# Changing a minibinder against YheA

A phenylalanine sits among the glutamines of a largely helical site on the UPF0342 protein YheA, the target of this 67-residue minibinder. All structures and outcomes here are model predictions, and experiments might show something different.

Target sequence: MAVNFYDVAYDLENALRGSEEFTRLKNLYDEVNADESAKRMFENFRDVQLRLQQKQMAGEEITQEEVTQAQKTVALVQQHEKISQLMEAEQRMSMLIGELNKIIMKPLEELYGSVEG

Starting binder sequence: GPEELMERLEELARKTDKPKVQVLVTFAKAAYYDYLLFGGRVNPREAVEFMEKYLRAVLRDVEKELQ

The two are predicted to dock like this:
């Protein structure tokens, strides 16, 4: 019987596309990106994220001034109704995808043992 | 692994109000959720290795602040 494995995979795709989690994420994503002020604010949050990540990977000190500016950025996005809802929706989708991956990998983890502990 | 490192970071963040710890863990969580959603698209092994290296660097800085 050909391609039953892929038929199941496409059923999963359809379920995800129709899910409340994806629908909410798409709507919030579209709303934030249609609002230039919100879009710029969220982009700035991501820019701070990248800059801090690069410094930490390089072993560079994160200064108190950088901490203070990053706190302001976090406060701005957390206080913004649509951005905070978008971030929550992204978290839920990320957790869902992570759990699906765990389910898919479980037979291999049981056979070879858990790679990540 | 990345999951265990993220859990440890969250535990440490819950035990303190120090601004540096809160900021670093907040941004680490954001990156971790991006990794969960997108991290396997190009090379799953490289994505895991990168996230683990990054979260260990975050943990180093958090533990240093908590000394």
């Amino acid at each position: 019987m050909a391609v039953n494995f892929y038929d199941v995979a496409y059923d999963l795709e359809n379920a995800l596309r129709g899910s409340e989690e994806f629908t909410r994420l798409k709507n919030l994503y579209d709303e934030v990106n249609a609002d230039e002020s919100a879009k710029r604010m969220f982009e700035n949050f991501r820019d701070v994220q990248l800059r801090l990540q690069q410094k930490q990977m390089a072993g560079e000190e994160i200064t108190q001034e950088e901490v203070t500016q990053a706190q302001k950025t976090v406060a701005l996005v957390q206080q913004h109704e649509k951005i905070s809802q978008l971030m929550e929706a992204e978290q839920r989708m990320s957790m869902l995808i992570g759990e699906l991956n765990k389910i898919i990998m479980k037979p291999l983890e049981e056979l070879y043992g858990s790679v990540e502990g | 692994g990345p999951e265990e490192l993220m859990e440890r970071l969250e535990e440490l963040a819950r035990k303190t109000d120090k601004p540096k710890v809160q900021v670093l863990v907040t941004f680490a969580k954001a990156a971790y959720y991006d990794y969960l959603l997108f991290g396997g698209r190009v090379n799953p092994r490289e994505a895991v290795e990168f996230m683990e290296k990054y979260l260990r660097a975050v943990l180093r800085d958090v533990e240093k602040e908590l000394q």

Each variant changes the binder and is compared with the reference, the best design so far. Target residues are always identified as the target's.

## Y33->H and Y54->S

How do these changes affect binding?

Prediction: Unfavourable; binding suffers. H33 keeps the tyrosine's packing against target Q91, S94 and M95. Y54 lies across target Q53, Q56 and M57, whereas the small S54 hydrogen-bonds to Q53 and touches M57 but misses Q56. Lost aromatic surface is a plausible cost, though the changes are not tested separately.

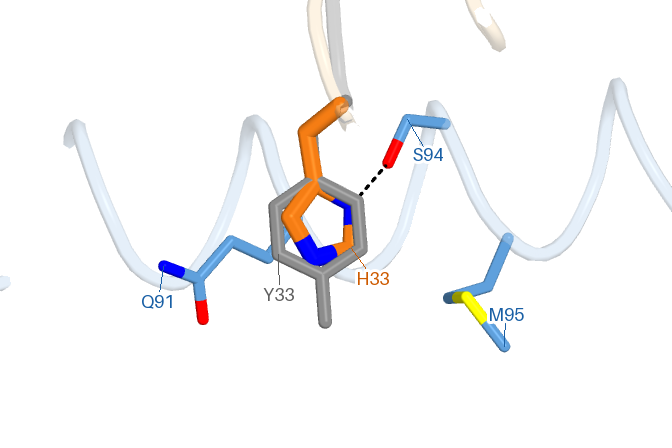
Y33->H beside target Q91, S94 and M95, with the old side chain gray, the new one orange and target residues blue. These views use one predicted model apiece and draw its polar contacts as dashes; the text follows the consensus of the predictions, so the two can differ.

## Y54->Q and V58->H

What is the binding outcome of this pair?

Prediction: Greatly impaired binding. In helix 3, the ring covering target Q53, Q56 and M57 is removed, and a valine grazing target Q56 becomes larger and more polar. The variant cannot be placed reliably on the target, so its contacts offer no explanation.

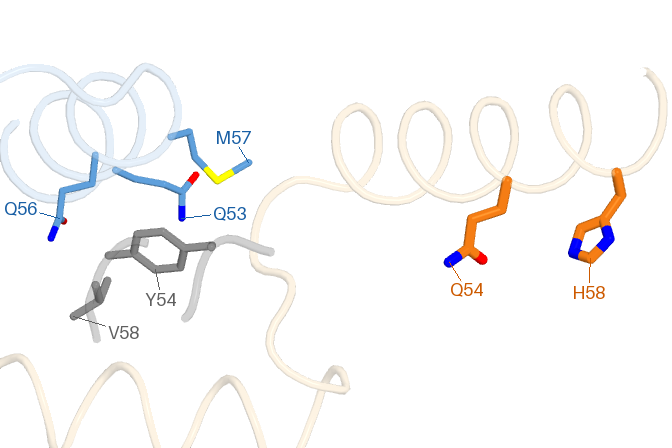
Y54->Q and V58->H, laid onto the reference's pose, near target Q53, Q56 and M57.

## E3->I and E4->K

Does this variant strengthen or weaken binding?

Prediction: Neither; expected binding stays about the same. In helix 1, I3 gives up the salt bridge to target K102, and K4 loses a marginal contact with target E116. That salt bridge appears dispensable here.

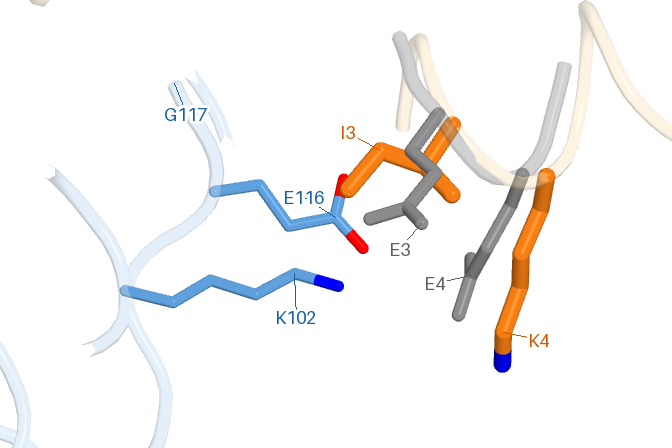
E3->I and E4->K with target K102, E116 and G117.

## T26->I and F50->N

What effect do these changes have on binding?

Prediction: Neutral; binding is essentially unaltered. I26 rests against target V74, as threonine does. N50 gives up most of the ring's contact with target Q53 and M57, and binder R60 loses its hydrogen bond to the backbone of target Q56. Binder F27 now reaches target A70, which may compensate.

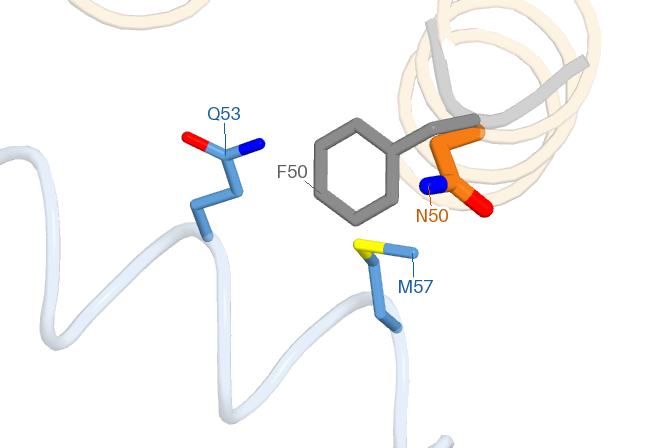
F50->N with target Q53 and M57.

## D61->T

How does binding fare with D61->T?

Prediction: Roughly unchanged binding. Aspartate only brushes target Q56 and I62. Threonine hydrogen-bonds to that glutamine, and binder V58 packs against it too, but binder R60 lets go of its backbone. The gains and loss may cancel, and the change is not kept.

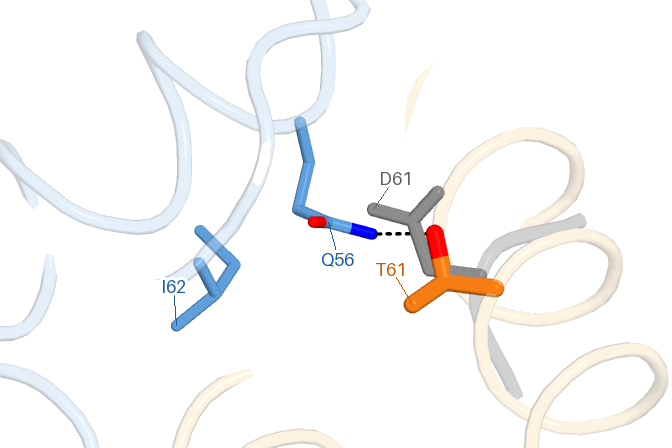
D61->T with target Q56 and I62.

## E4->P and F27->I

Is this variant expected to strengthen or weaken binding?

Prediction: It weakens binding. F27, in helix 2, nestles among target F45, V48, Q49, L52 and V74, a mostly hydrophobic patch suited to a broad ring. Isoleucine reaches only Q49 and V74 of these. That loss is the likelier cause, since position 4 hardly meets the target, although proline could also disturb helix 1.

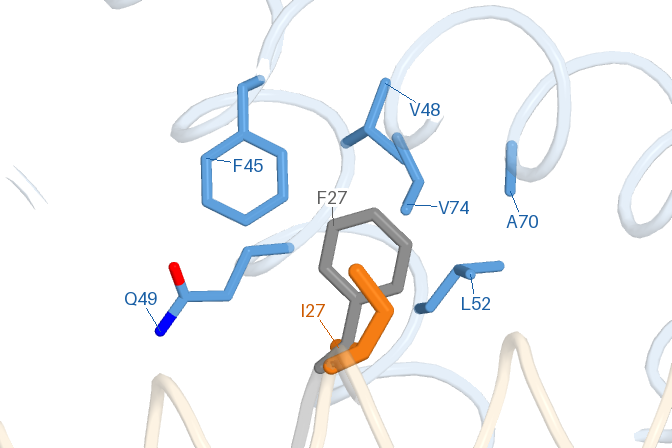
F27->I with target F45, V48, Q49, L52, A70 and V74.

## E4->Q and A57->L

How does this pair affect binding?

Prediction: Neutral; binding is much the same. Q4 makes no lasting target contact. Leucine shifts the packing of binder position 57 from target Q56 to target M57. Binder A30 gains target Q49, while binder R60 loses its hydrogen bond. The extra bulk seems merely to exchange contacts.

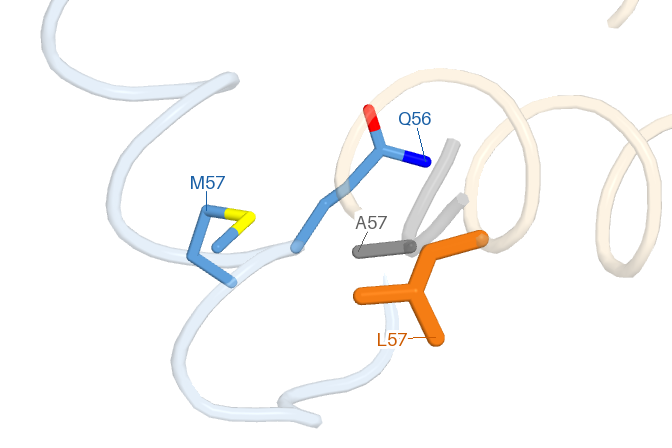
A57->L with target Q56 and M57.

## Y33->W and D34->E

What binding outcome follows these changes?

Prediction: Essentially unchanged binding. W33 still lies against target Q91 and S94, but loses target M95 and the hydrogen bond to S94. The longer E34 preserves the salt bridge with target R46 and adds a hydrogen bond to target Q49. Retaining a ring and a negative charge may explain the tolerance.

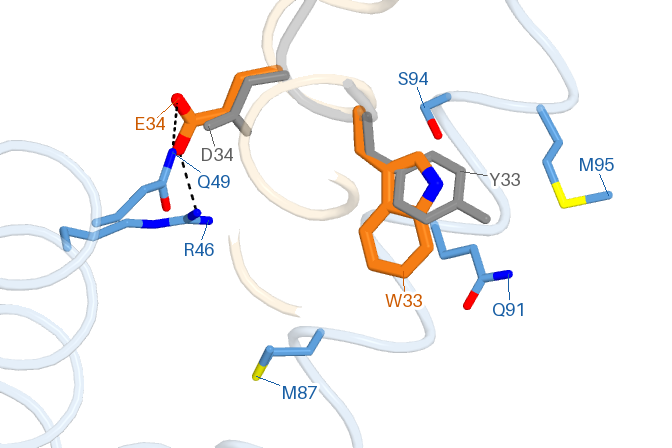
Y33->W and D34->E with target R46, Q49, M87, Q91, S94 and M95.

## L37->R and V48->F

Do these changes strengthen or weaken binding?

Prediction: They strengthen it greatly, and this variant replaces the starting design as the reference. L37 touches only target S94. Arginine stretches along target E90, M93 and S94, hydrogen-bonding to the E90 backbone and to S94. Its long chain and polar tip apparently outweigh the nearby positive charge of target R46. Binder position 48 only grazes target E116 before and after, so the contacts point to R37 without isolating its effect.

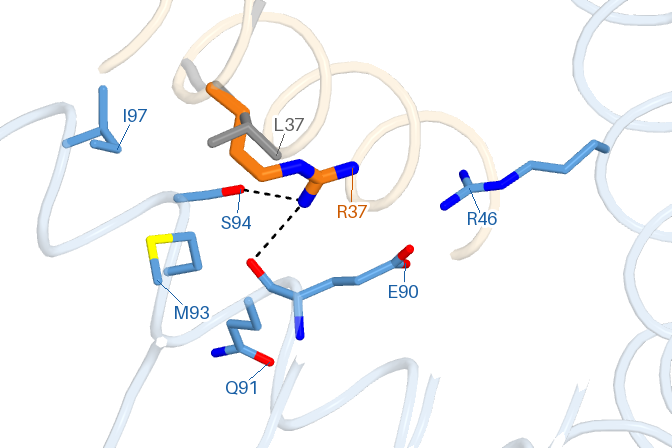
L37->R with target R46, E90, Q91, M93, S94 and I97.

## R37->V and V58->I

What is the effect of this pair on binding?

Prediction: Strongly unfavourable; binding suffers greatly. V37 touches target S94 and I97 but cannot supply arginine's hydrogen bonds or its reach to target E90 and M93. I58 adds packing against target Q56, which apparently does not make up the difference.

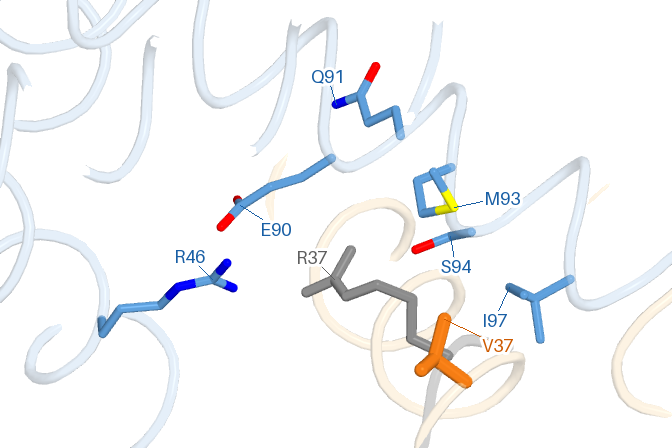
R37->V with target R46, E90, Q91, M93, S94 and I97.

## A31->M and F48->R

How does binding fare in this variant?

Prediction: Impaired binding. M31 settles against target Q49 and Q53, which alanine scarcely reaches, while R48 has no stable target contact. Elsewhere, binder E3 loses target K102 and binder L24 loses target I62. Contacts at the changed positions do not explain the decline, and either change could be responsible.

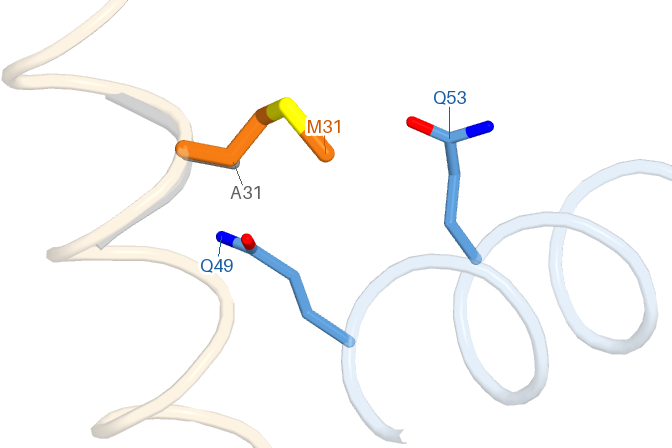
A31->M with target Q49 and Q53.

## F27->N and R37->D

Is binding expected to strengthen or weaken?

Prediction: It weakens. N27 hydrogen-bonds to target Q49 but abandons the hydrophobic residues around it. D37 keeps a hydrogen bond to target S94 yet falls short of target E90 and M93. Short polar side chains seem poor substitutes for the ring and the long arginine, though their separate costs are unknown.

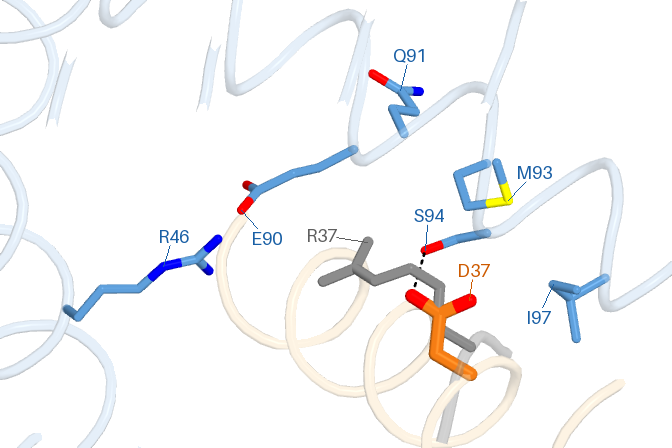
R37->D with target R46, E90, Q91, M93, S94 and I97.

## A30->F and A31->N

How do these neighbouring changes affect binding?

Prediction: Favourable; binding improves, and both changes pass into the reference. F30 retains contact with target F45 and extends to target M87. N31 hydrogen-bonds to target Q49 and Q53, pairing amide with amides. Some packing shifts elsewhere, including the loss of target V74 by binder T26. Each new side chain seems matched to its surroundings, and either or both may supply the gain.

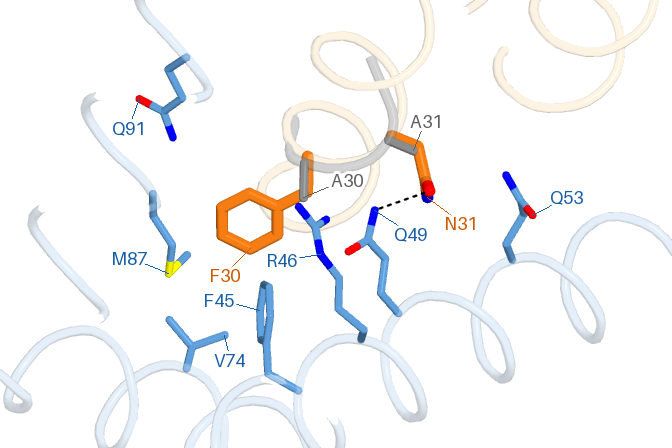
A30->F and A31->N with target residues including F45, Q49, Q53 and M87.

## F27->V and R37->D

What is the binding outcome of these changes?

Prediction: Impaired binding. V27 holds on to target Q49 and L52 but loses target F45, V48, A70 and V74. D37 touches target S94 and I97 without arginine's hydrogen bonds. Both replacements are probably too short to cover the same surface.

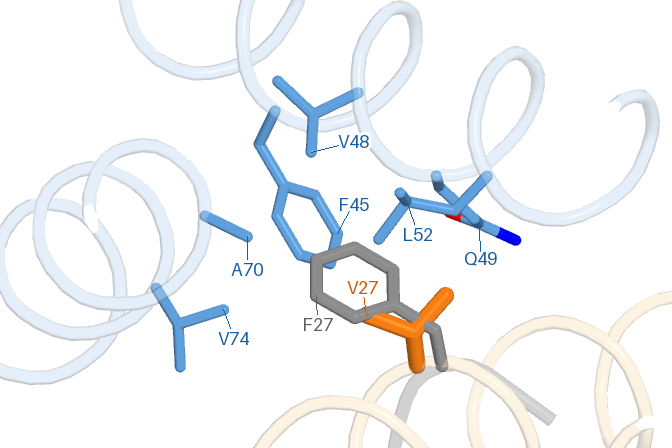
F27->V with target F45, V48, Q49, L52, A70 and V74.

## K20->I and E52->H

Does this pair strengthen or weaken binding?

Prediction: It weakens binding. K20 forms a salt bridge with target E61, hydrogen-bonds to the backbone of target I62, and lies against target I62 and V67. Isoleucine keeps only the V67 contact. Binder position 52 makes no lasting target contact either way, so losing lysine's hold on the target loop is the likelier cause.

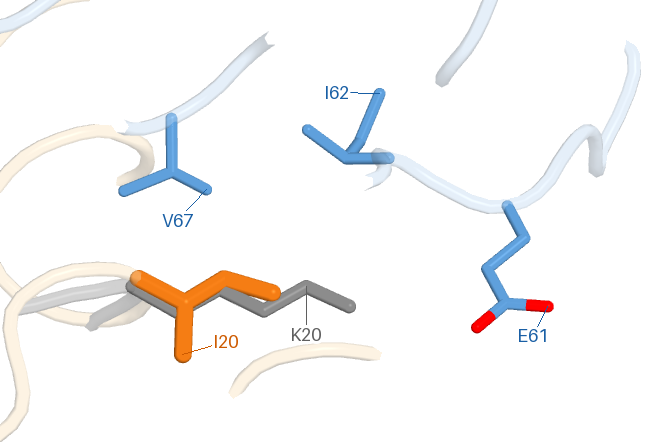
K20->I with target E61, I62 and V67.

## K20->V and D34->Q

What effect does this variant have on binding?

Prediction: Strongly unfavourable; binding suffers greatly. V20, like isoleucine, retains only target V67. The neutral Q34 keeps a hydrogen bond to target Q49 but loses the salt bridge with target R46. Removing charge pairs near both ends of helix 2 may account for the size of the drop.

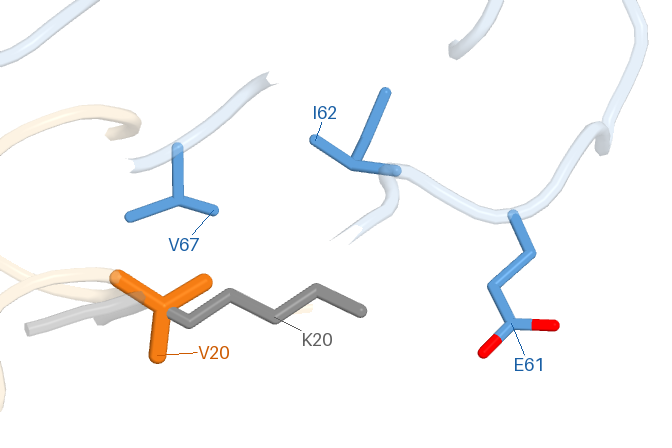
K20->V with target E61, I62 and V67.

## D61->T on the current reference

What is the binding outcome of D61->T in this setting?

Prediction: Improved binding, and the change is kept. Here both aspartate and threonine hydrogen-bond to target Q56. Binder V58 gains packing against that glutamine and binder V23 against target A70, while binder L24 loses target I62. Unlike in the earlier, neutral attempt, no R60 hydrogen bond is given up, which may let the added packing count.

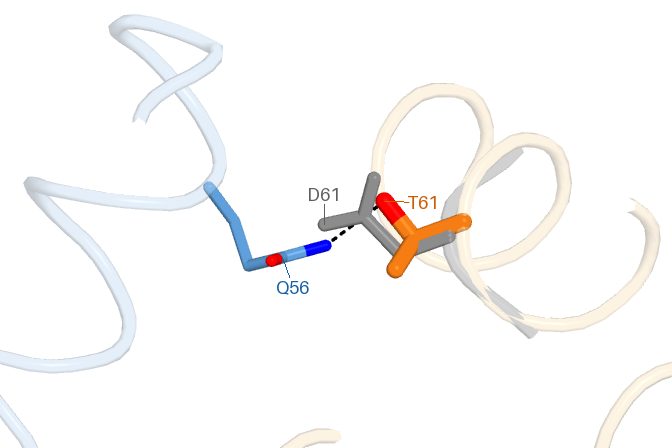
D61->T with target Q56.

## What YheA wants from a binder

The best design carries A30->F, A31->N, L37->R, V48->F and D61->T. It is predicted to bind far better than the start, with a confidently modelled interface.

Final binder sequence: GPEELMERLEELARKTDKPKVQVLVTFAKFNYYDYLRFGGRVNPREAFEFMEKYLRAVLRTVEKELQ

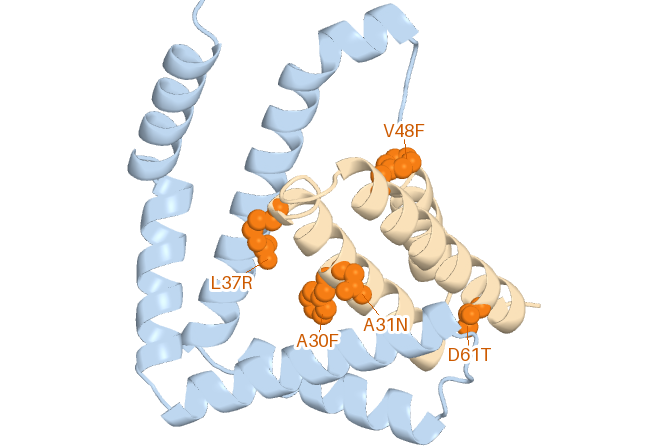
The final complex, with the target pale blue, the binder pale orange and side chains that differ from the start as orange spheres.

The predictions favour an interface carried mainly by helix 2. Aromatic rings at binder positions 27 and 30 cover the hydrophobic surface around target F45, and an amide at 31 meets target Q49 and Q53. Charged residues flank them: lysine at 20 for target E61 and I62, an acid at 34 for target R46, and arginine at 37 for target E90, M93 and S94. Position 33 appears to accept tyrosine or tryptophan. On helix 3, the predictions favour tyrosine at 54 and, once the other changes are present, threonine at 61, both against target Q56.

They disfavour smaller side chains at binder positions 27, 37 and 54, and branched hydrophobic ones at 20. Most of these preferences are inferred from paired changes, and D61->T shows that the same change can be neutral in one design and helpful in another.